Side-chain edits in a minibinder against 4-hydroxy-4-methyl-2-oxoglutarate aldolase

A lysine on a strand is the most distinctive residue of this site on 4-hydroxy-4-methyl-2-oxoglutarate aldolase from Porticoccaceae bacterium. The starting design, a 63-residue minibinder, surrounds it with nonpolar, polar and charged side chains. All structures and binding outcomes described here are computed, not measured.

Target sequence: MRSTPDLCDDYTLDSRVLDSLFFNFGGFTSFSGQLVTVKCFEDNSKLKELVASSGDGRVIVVDGGASKRCAYLGGQIALEACRNGWQGFVVNGYVRDVDELSEINIGIKALGSYPKKTNRLGAGEANVLISFAGVSFQPGDHLYSDNNGIIVTSKYLI

Starting binder: MTKEELSAEDDPEVLAHGAFMLSDRMSSEDRRRFADRLLEFGPPDGPNDARFSVIADLRRRAR

Co-folded model of the target and the binder:
């Protein structure tokens, strides 16, 4: 993956940059892929369902509403995602098991850590338009993340 | 849940969840209306109130 500054320099008008709100939690500090989306509030049922399917090198973008009352993923979900071929997560929300997450070969950007998990009551939506951090995410968009930031485009960038 | 069903909701927790889930499918005016409606139950008790992050999210999207 080329660096996000180099991509922005070459694709200035196509690169949509997320607000600088996210921290690295996974073993990869650089990751990219075609994105799929989840919209959910304090319920990770749809995220868990999606992670159980084949990732095919894709990234999951989770709009959890920045809820400060729960963690949307932890070590178990992250390990399953890694095993199923997902490249990473960008979470508008919090995560847990941060020591375990740092040892898993997957990218994780999130707002911070929180020790309590969500409920699992079957709520949420997958593969819908979501918006946060100043950016809209259409399923099938391309995401590039590194230590400089996170960008989204409608085009595959070389 | 439709916006009409949500507008009739009297439980502030259910209203907060529903408004967030519909937030990408409503107008900026509707986002403001639901944020104001959530505040009609009184100010949220801080970050531990489900309404706290939802009100902030709706207002951010309504700008």
């Amino acid at each position: 993956m080329r660096s996000t500054p180099d991509l922005c320099d070459d694709y200035t008008l196509d690169s949509r940059v997320l607000d600088s709100l996210f921290f690295n939690f996974g073993g990869f500090t650089s990751f990219s892929g075609q994105l799929v989306t989840v919209k959910c509030f304090e319920d990770n049922s749809k995220l868990k369902e999606l992670v159980a399917s084949s990732g095919d090198g894709r990234v999951i973008v989770v709009d959890g509403g920045a809820s400060k009352r729960c963690a949307y993923l932890g070590g178990q979900i992250a390990l399953e995602a890694c095993r199923n071929g997902w490249q990473g997560f960008v979470v508008n929300g919090y995560v847990r098991d941060v020591d375990e997450l740092s040892e898993i070969n997957i990218g994780i950007k999130a707002l911070g850590s929180y020790p309590k998990k969500t409920n699992r009551l079957g709520a949420g939506e997958a593969n819908v338009l979501i918006s946060f951090a100043g950016v809209s995410f259409q399923p099938g968009d391309h995401l590039y993340s590194d230590n400089n930031g996170i960008i989204v485009t409608s085009k595959y960038l070389i | 849940m439709t916006k009409e069903e949500l507008s009739a909701e009297d439980d502030p927790e259910v209203l907060a969840h529903g408004a967030f889930m519909l937030s990408d499918r409503m107008s900026s005016e509707d986002r403001r209306r639901f944020a104001d409606r959530l505040l009609e139950f009184g100010p949220p008790d801080g970050p531990n109130d489900a309404r706290f992050s939802v009100i902030a999210d709706l207002r951010r999207r309504a700008r």

On the binder's second helix, Phe20 lies against this lysine, Lys39, and against target Cys40, Phe41, Asp63, Gly64 and Gly65. Binder Met21, Ser23 and Asp24 also meet Lys39, while binder Pro47 and Asn48 reach a target loop at Lys68 and Arg69. Each round edits the current lead, initially the starting design, and is compared with it.

Round 1. F20W with A50G is predicted to impair binding greatly. The binder no longer has a reliable placement on the target. Tryptophan may be too large for the space beside target Lys39 and Phe41, but glycine could also loosen the binder's loop, and the two effects cannot be separated.

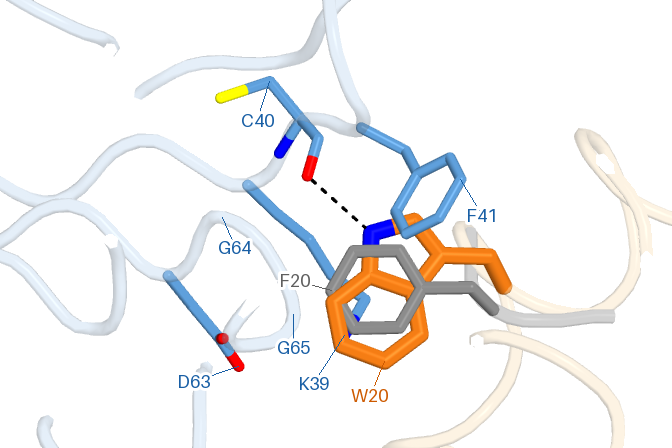
F20W near target Lys39, Phe41 and Asp63, with the old side chain in gray, the new one in orange and target residues in blue. Each close-up shows one of several predicted models, with close polar atoms joined by dashes; the description keeps to bonds found in a majority of the models.

Round 2. D24Q leaves computed binding about the same. In a binder loop, Asp24 forms a salt bridge with target Lys39, touches Ile130 and hydrogen-bonds to Ser131, but sits near the like-charged Asp63. Glutamine simply rests against Lys39, so relief from repulsion may offset the lost bonds. The edit is not kept.

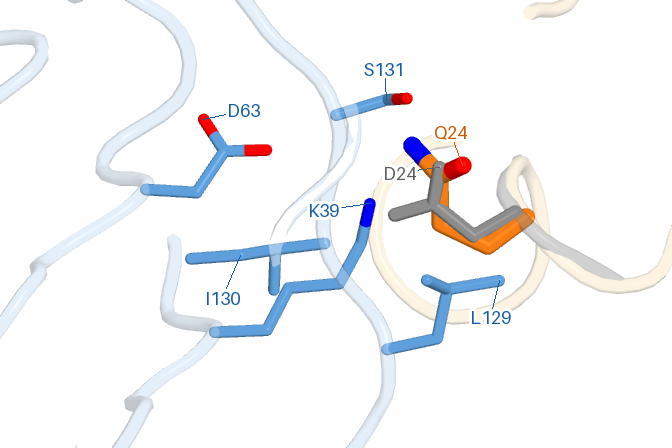
D24Q beside target Lys39, Asp63, Ile130 and Ser131.

Round 3. For F20E, the predicted effect is strongly negative. No dependable bound arrangement emerges. A likely reason is that a carboxylate cannot replace the ring's nonpolar packing against target Phe41, Gly64 and Gly65, and would bring negative charge close to Asp63.

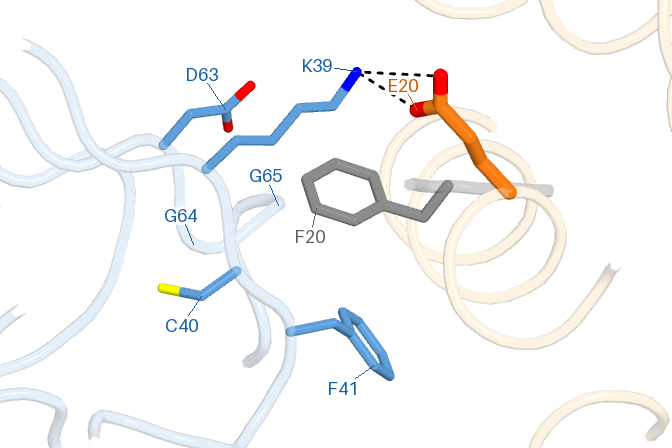
F20E among target Lys39, Phe41, Asp63, Gly64 and Gly65.

Round 4. With F20Y and D24N together, computed binding goes down sharply. The binder's position becomes uncertain, leaving the new contacts unknown. Tyrosine adds a hydroxyl where space may be tight, and asparagine removes the charge facing target Lys39. Either could be responsible.

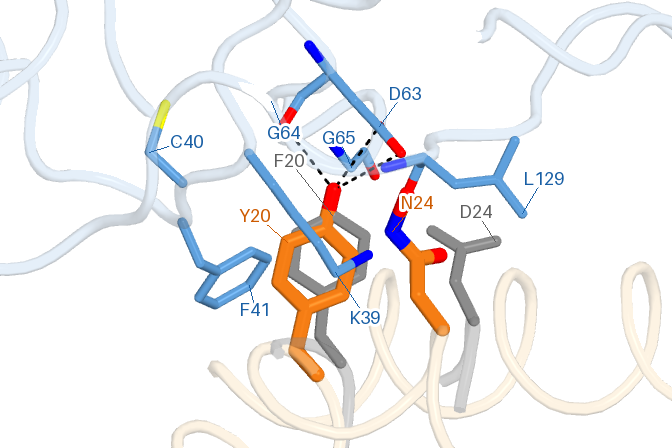
F20Y and D24N with target Lys39, Phe41, Asp63 and Leu129.

Round 5. D24K is predicted to impair binding. The variant cannot be placed with confidence. Reversing the charge puts a positive side chain where the salt bridge to target Lys39 was, and repulsion between the lysines plausibly outweighs any attraction to target Asp63.

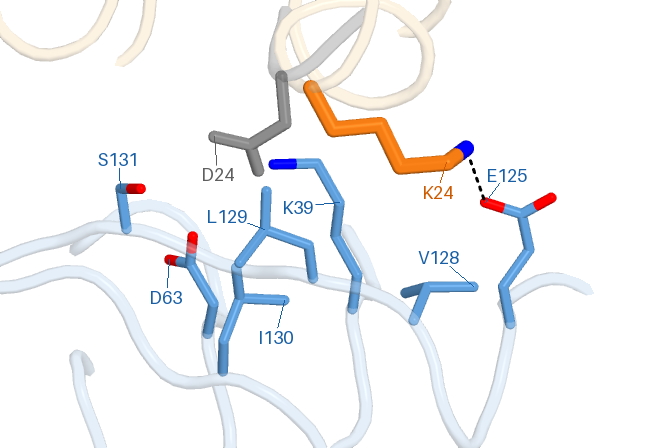
D24K near target Lys39, Asp63, Glu125 and Ser131.

Round 6. D30E with N48Q is predicted to improve binding, and both edits enter the current lead. Binder position 30, on the third helix, makes no lasting target contact before or after. Gln48 keeps the hydrogen bond from its backbone to target Arg69 and adds bonds to Tyr114 and the backbone of Lys68. The longer reach of its amide is a plausible explanation, although neither edit is tested alone.

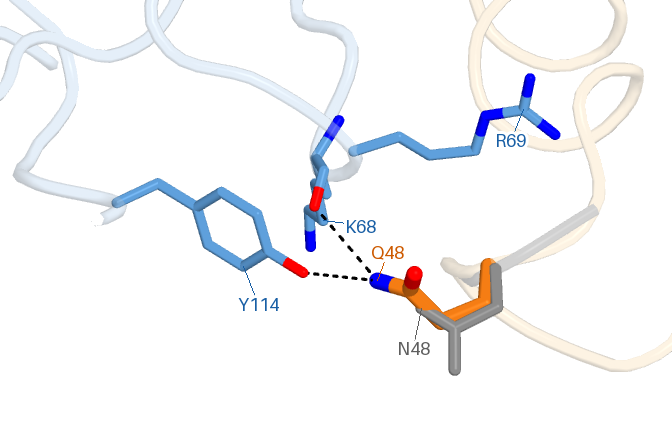
N48Q beside target Lys68, Arg69 and Tyr114.

Round 7. The predicted effect of D24E is roughly neutral, and the current lead keeps aspartate. Glutamate preserves the hydrogen bonds to target Ser131 and lies along Lys39, Leu129 and Ile130, still near Asp63. The salt bridge to Lys39 disappears, but the broader packing may compensate.

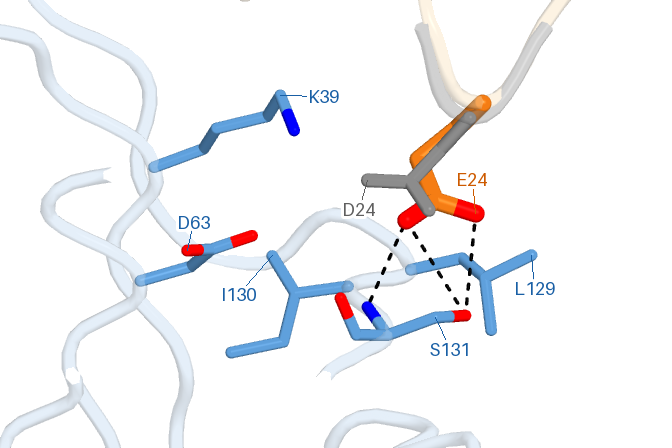
D24E with target Lys39, Leu129, Ile130 and Ser131.

Round 8. Combining H17Y and F20W sends computed binding far down. No well-defined complex results. Binder His17 only grazes target Phe41 in the current lead, whereas Phe20 is closely surrounded. Crowding by tryptophan would fit both this result and round 1, though a second edit is present each time.

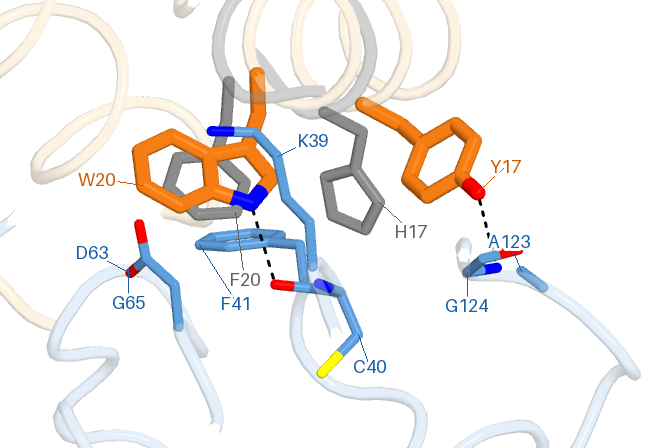
H17Y and F20W near target Lys39, Phe41, Ala123 and Gly124.

Round 9. S23G has a negative predicted effect. The hydrogen bond from binder Ser23 to target Lys39 goes with the hydroxyl, and the neighbouring Asp24 loses its bonds to target Ser131. Serine may therefore both engage the lysine and steady the end of the second helix, which glycine would make more flexible.

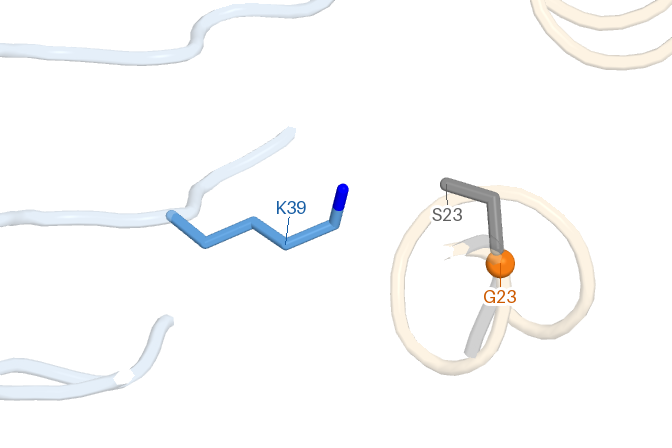
S23G beside target Lys39.

Round 10. Computed binding goes up with A56L, which is carried forward. Neither residue at this position on the binder's fourth helix has a persistent target contact. Elsewhere, binder Asp57 comes near target Asp63, and binder Arg61 loses its contacts with target Ser131. These shifts do not explain the gain, although leucine might improve packing within the binder.

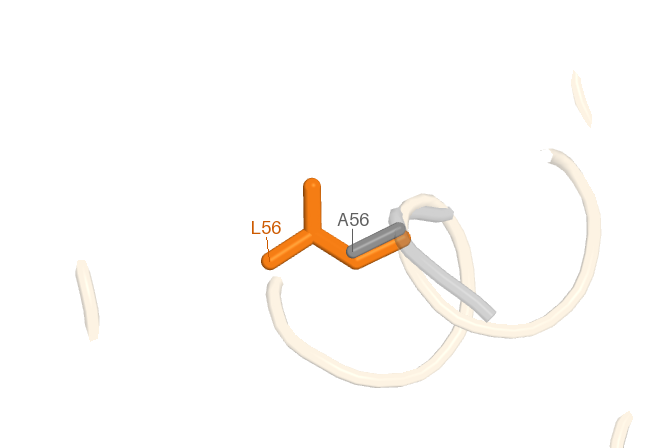
A56L, with no target residue close enough to be drawn.

Round 11. F20D with R25K is predicted to impair binding severely. The variant finds no convincing position on the target. Aspartate probably shares the drawbacks of glutamate in round 3, but the second edit may also disturb the salt bridge between binder Arg25 and target Glu125.

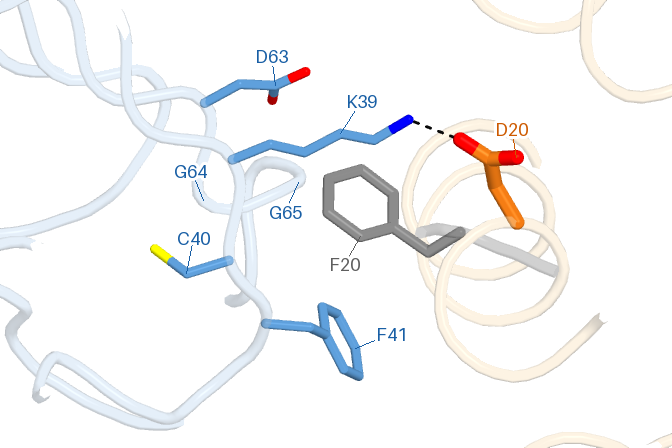
F20D among target Lys39, Phe41 and Asp63.

Round 12. For D49F with V54T, the predicted effect is large and negative. How the variant would sit is unclear. In the current lead, binder Val54 rests on target Phe41, while binder Asp49 only brushes target Arg69. Threonine may make the Phe41 contact too polar, or phenylalanine may reshape the binder's loop.

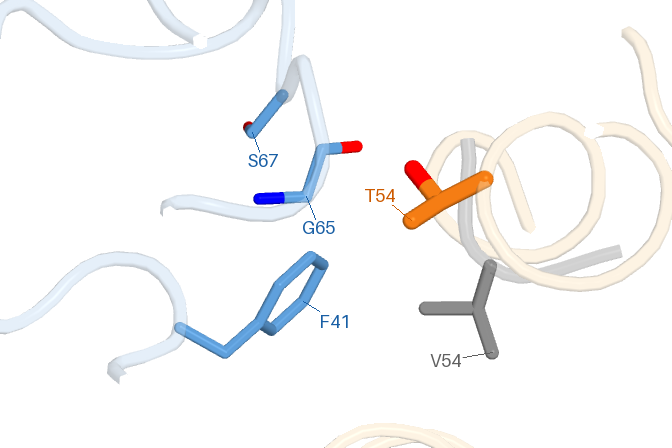
V54T, laid onto the earlier design's pose, near target Phe41, Gly65 and Ser67.

Round 13. With D24N alone, computed binding goes down steeply. Asparagine trades the contacts with target Lys39, Ile130 and Ser131 for a hydrogen bond to the backbone of Leu129, and binder Met21 parts from target Glu125. Lost charge is unlikely to be the whole cause, since glutamine is tolerated in round 2, albeit in an earlier design. Losing touch with Lys39 altogether may matter more.

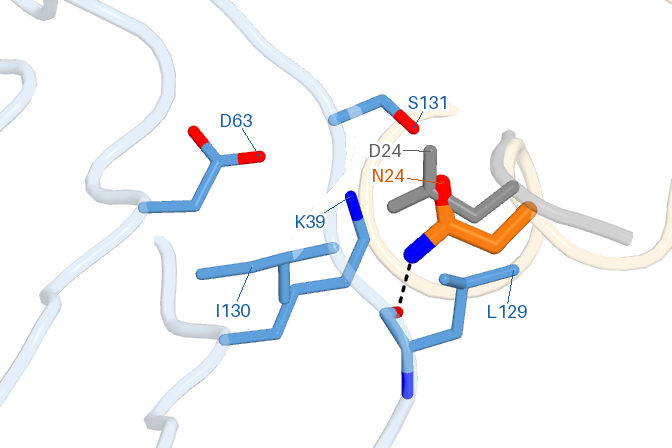
D24N beside target Lys39, Leu129 and Ser131.

Round 14. The predicted effect of D24H is negative. Histidine hydrogen-bonds to target Lys39 and lies against it and Val128, but gives up the salt bridge and the contacts with Ile130 and Ser131. Binder Met21 again separates from target Glu125, suggesting that the ring reaches the lysine at some cost to the surrounding fit.

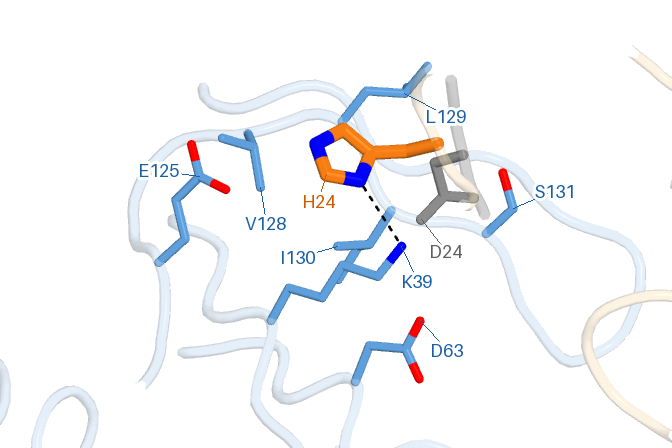
D24H with target Lys39, Glu125, Val128 and Ser131.

Round 15. F20Y and M21W together are predicted to impair binding greatly. The modelled complex is too uncertain to show new contacts. Binder Met21 normally fits against target Lys39, Cys40, Gly124 and Glu125, a surface that a rigid indole may follow poorly. The tyrosine could also account for the loss.

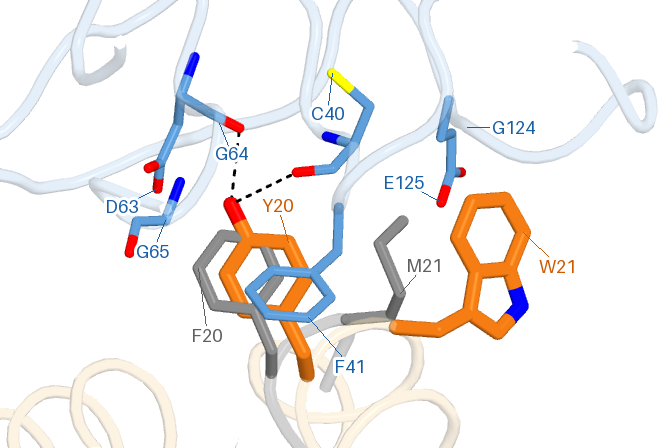
F20Y and M21W near target Cys40, Phe41, Gly124 and Glu125.

Round 16. Computed binding falls a long way with H17Y and V54L. No trustworthy binding geometry remains. Binder His17 and Val54 both touch target Phe41 in the current lead, so enlarging them may crowd its ring, though the share of each edit is unknown.

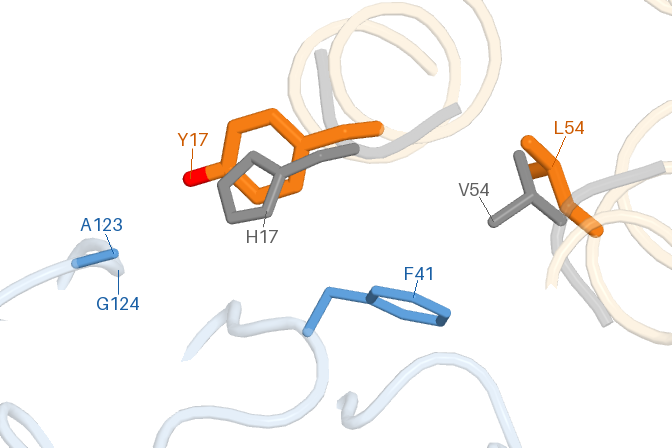
H17Y and V54L with target Phe41, Ala123 and Gly124.

Round 17. S53I has a strongly negative predicted effect. Ser53, on the binder's fourth helix, hydrogen-bonds to the backbone of target Gly65, whereas isoleucine presses against Phe41, Ser67 and Arg69. Binder Phe20 loses contact with target Gly64, and binder Pro47 and Gln48 lose their hold on target Lys68. The branched side chain appears to wedge these surfaces apart, and polar contacts gained by binder Arg61 do not make up for it.

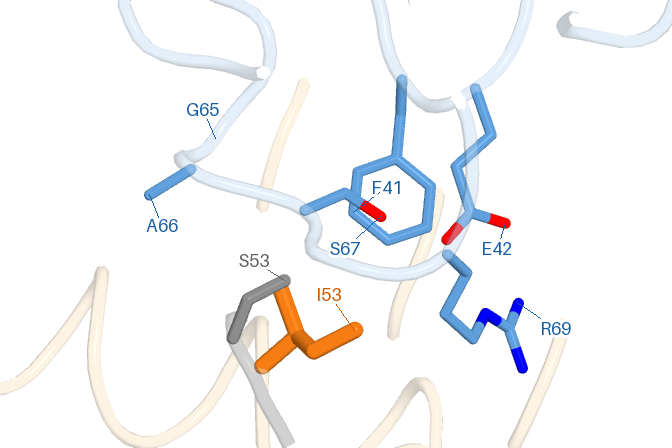
S53I among target Phe41, Gly65, Ser67 and Arg69.

Round 18. A35L is predicted to improve binding and joins the current lead. This position on the binder's third helix has no sustained target contact in either form. Binder Phe52 now meets target Lys68, and binder Arg61 forms a salt bridge with target Asp63 while nearing the like-charged Lys39. Binder Phe20 loses contact with target Cys40. The benefit is presumably indirect, perhaps through adjusted packing between the binder's helices.

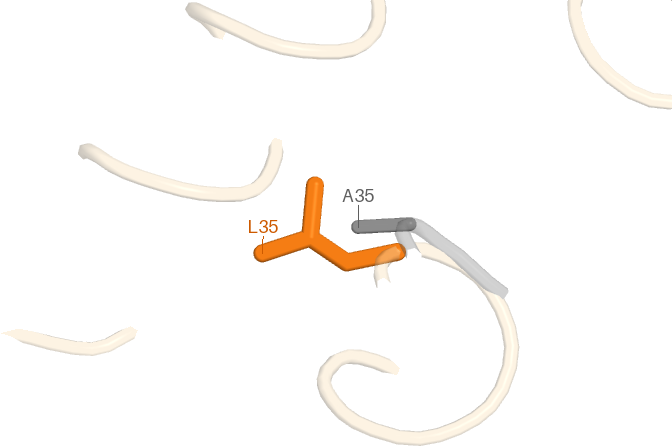
A35L, with no target residue near enough to appear.

The best design overall carries D30E, A35L, N48Q and A56L. Its predicted binding is far better than that of the start, and its interface is modelled with confidence.

Final binder: MTKEELSAEDDPEVLAHGAFMLSDRMSSEERRRFLDRLLEFGPPDGPQDARFSVILDLRRRAR

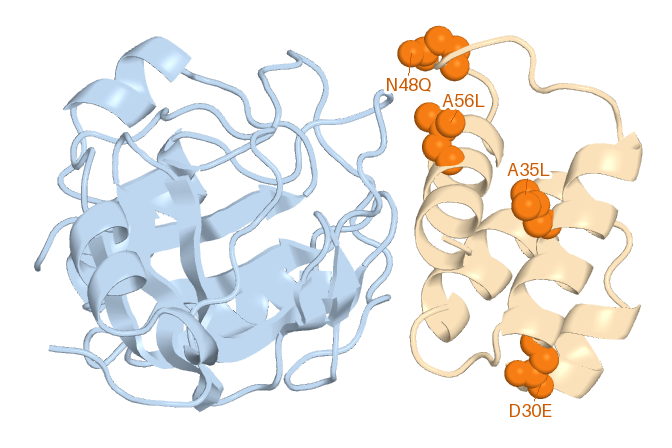
The whole final complex, with the target in pale blue, the binder in pale orange and side chains that differ from the start as orange spheres.

The predictions favor a binder built around target Lys39 and Phe41. At binder position 20 they favor phenylalanine: glutamate alone is very damaging, as is every pair of edits containing tryptophan, tyrosine or aspartate there. Position 24 suits aspartate, which links target Lys39 and Ser131, and it tolerates glutamate or glutamine, but not asparagine, histidine or lysine. Binder His17, Met21 and Val54 supply packing and Arg25 a salt bridge, although their replacements are tested only in pairs.

Around this core, the predictions favor small hydroxyl side chains at binder positions 23 and 53, bonded to target Lys39 and the Gly65 backbone respectively. They also favor Gln48, tested together with Glu30, reaching target Lys68 and Tyr114, and leucines at binder positions 35 and 56, outside the direct interface. They argue against adding charge at position 20, placing glycine at 23, or adding bulk around target Phe41 and Gly65.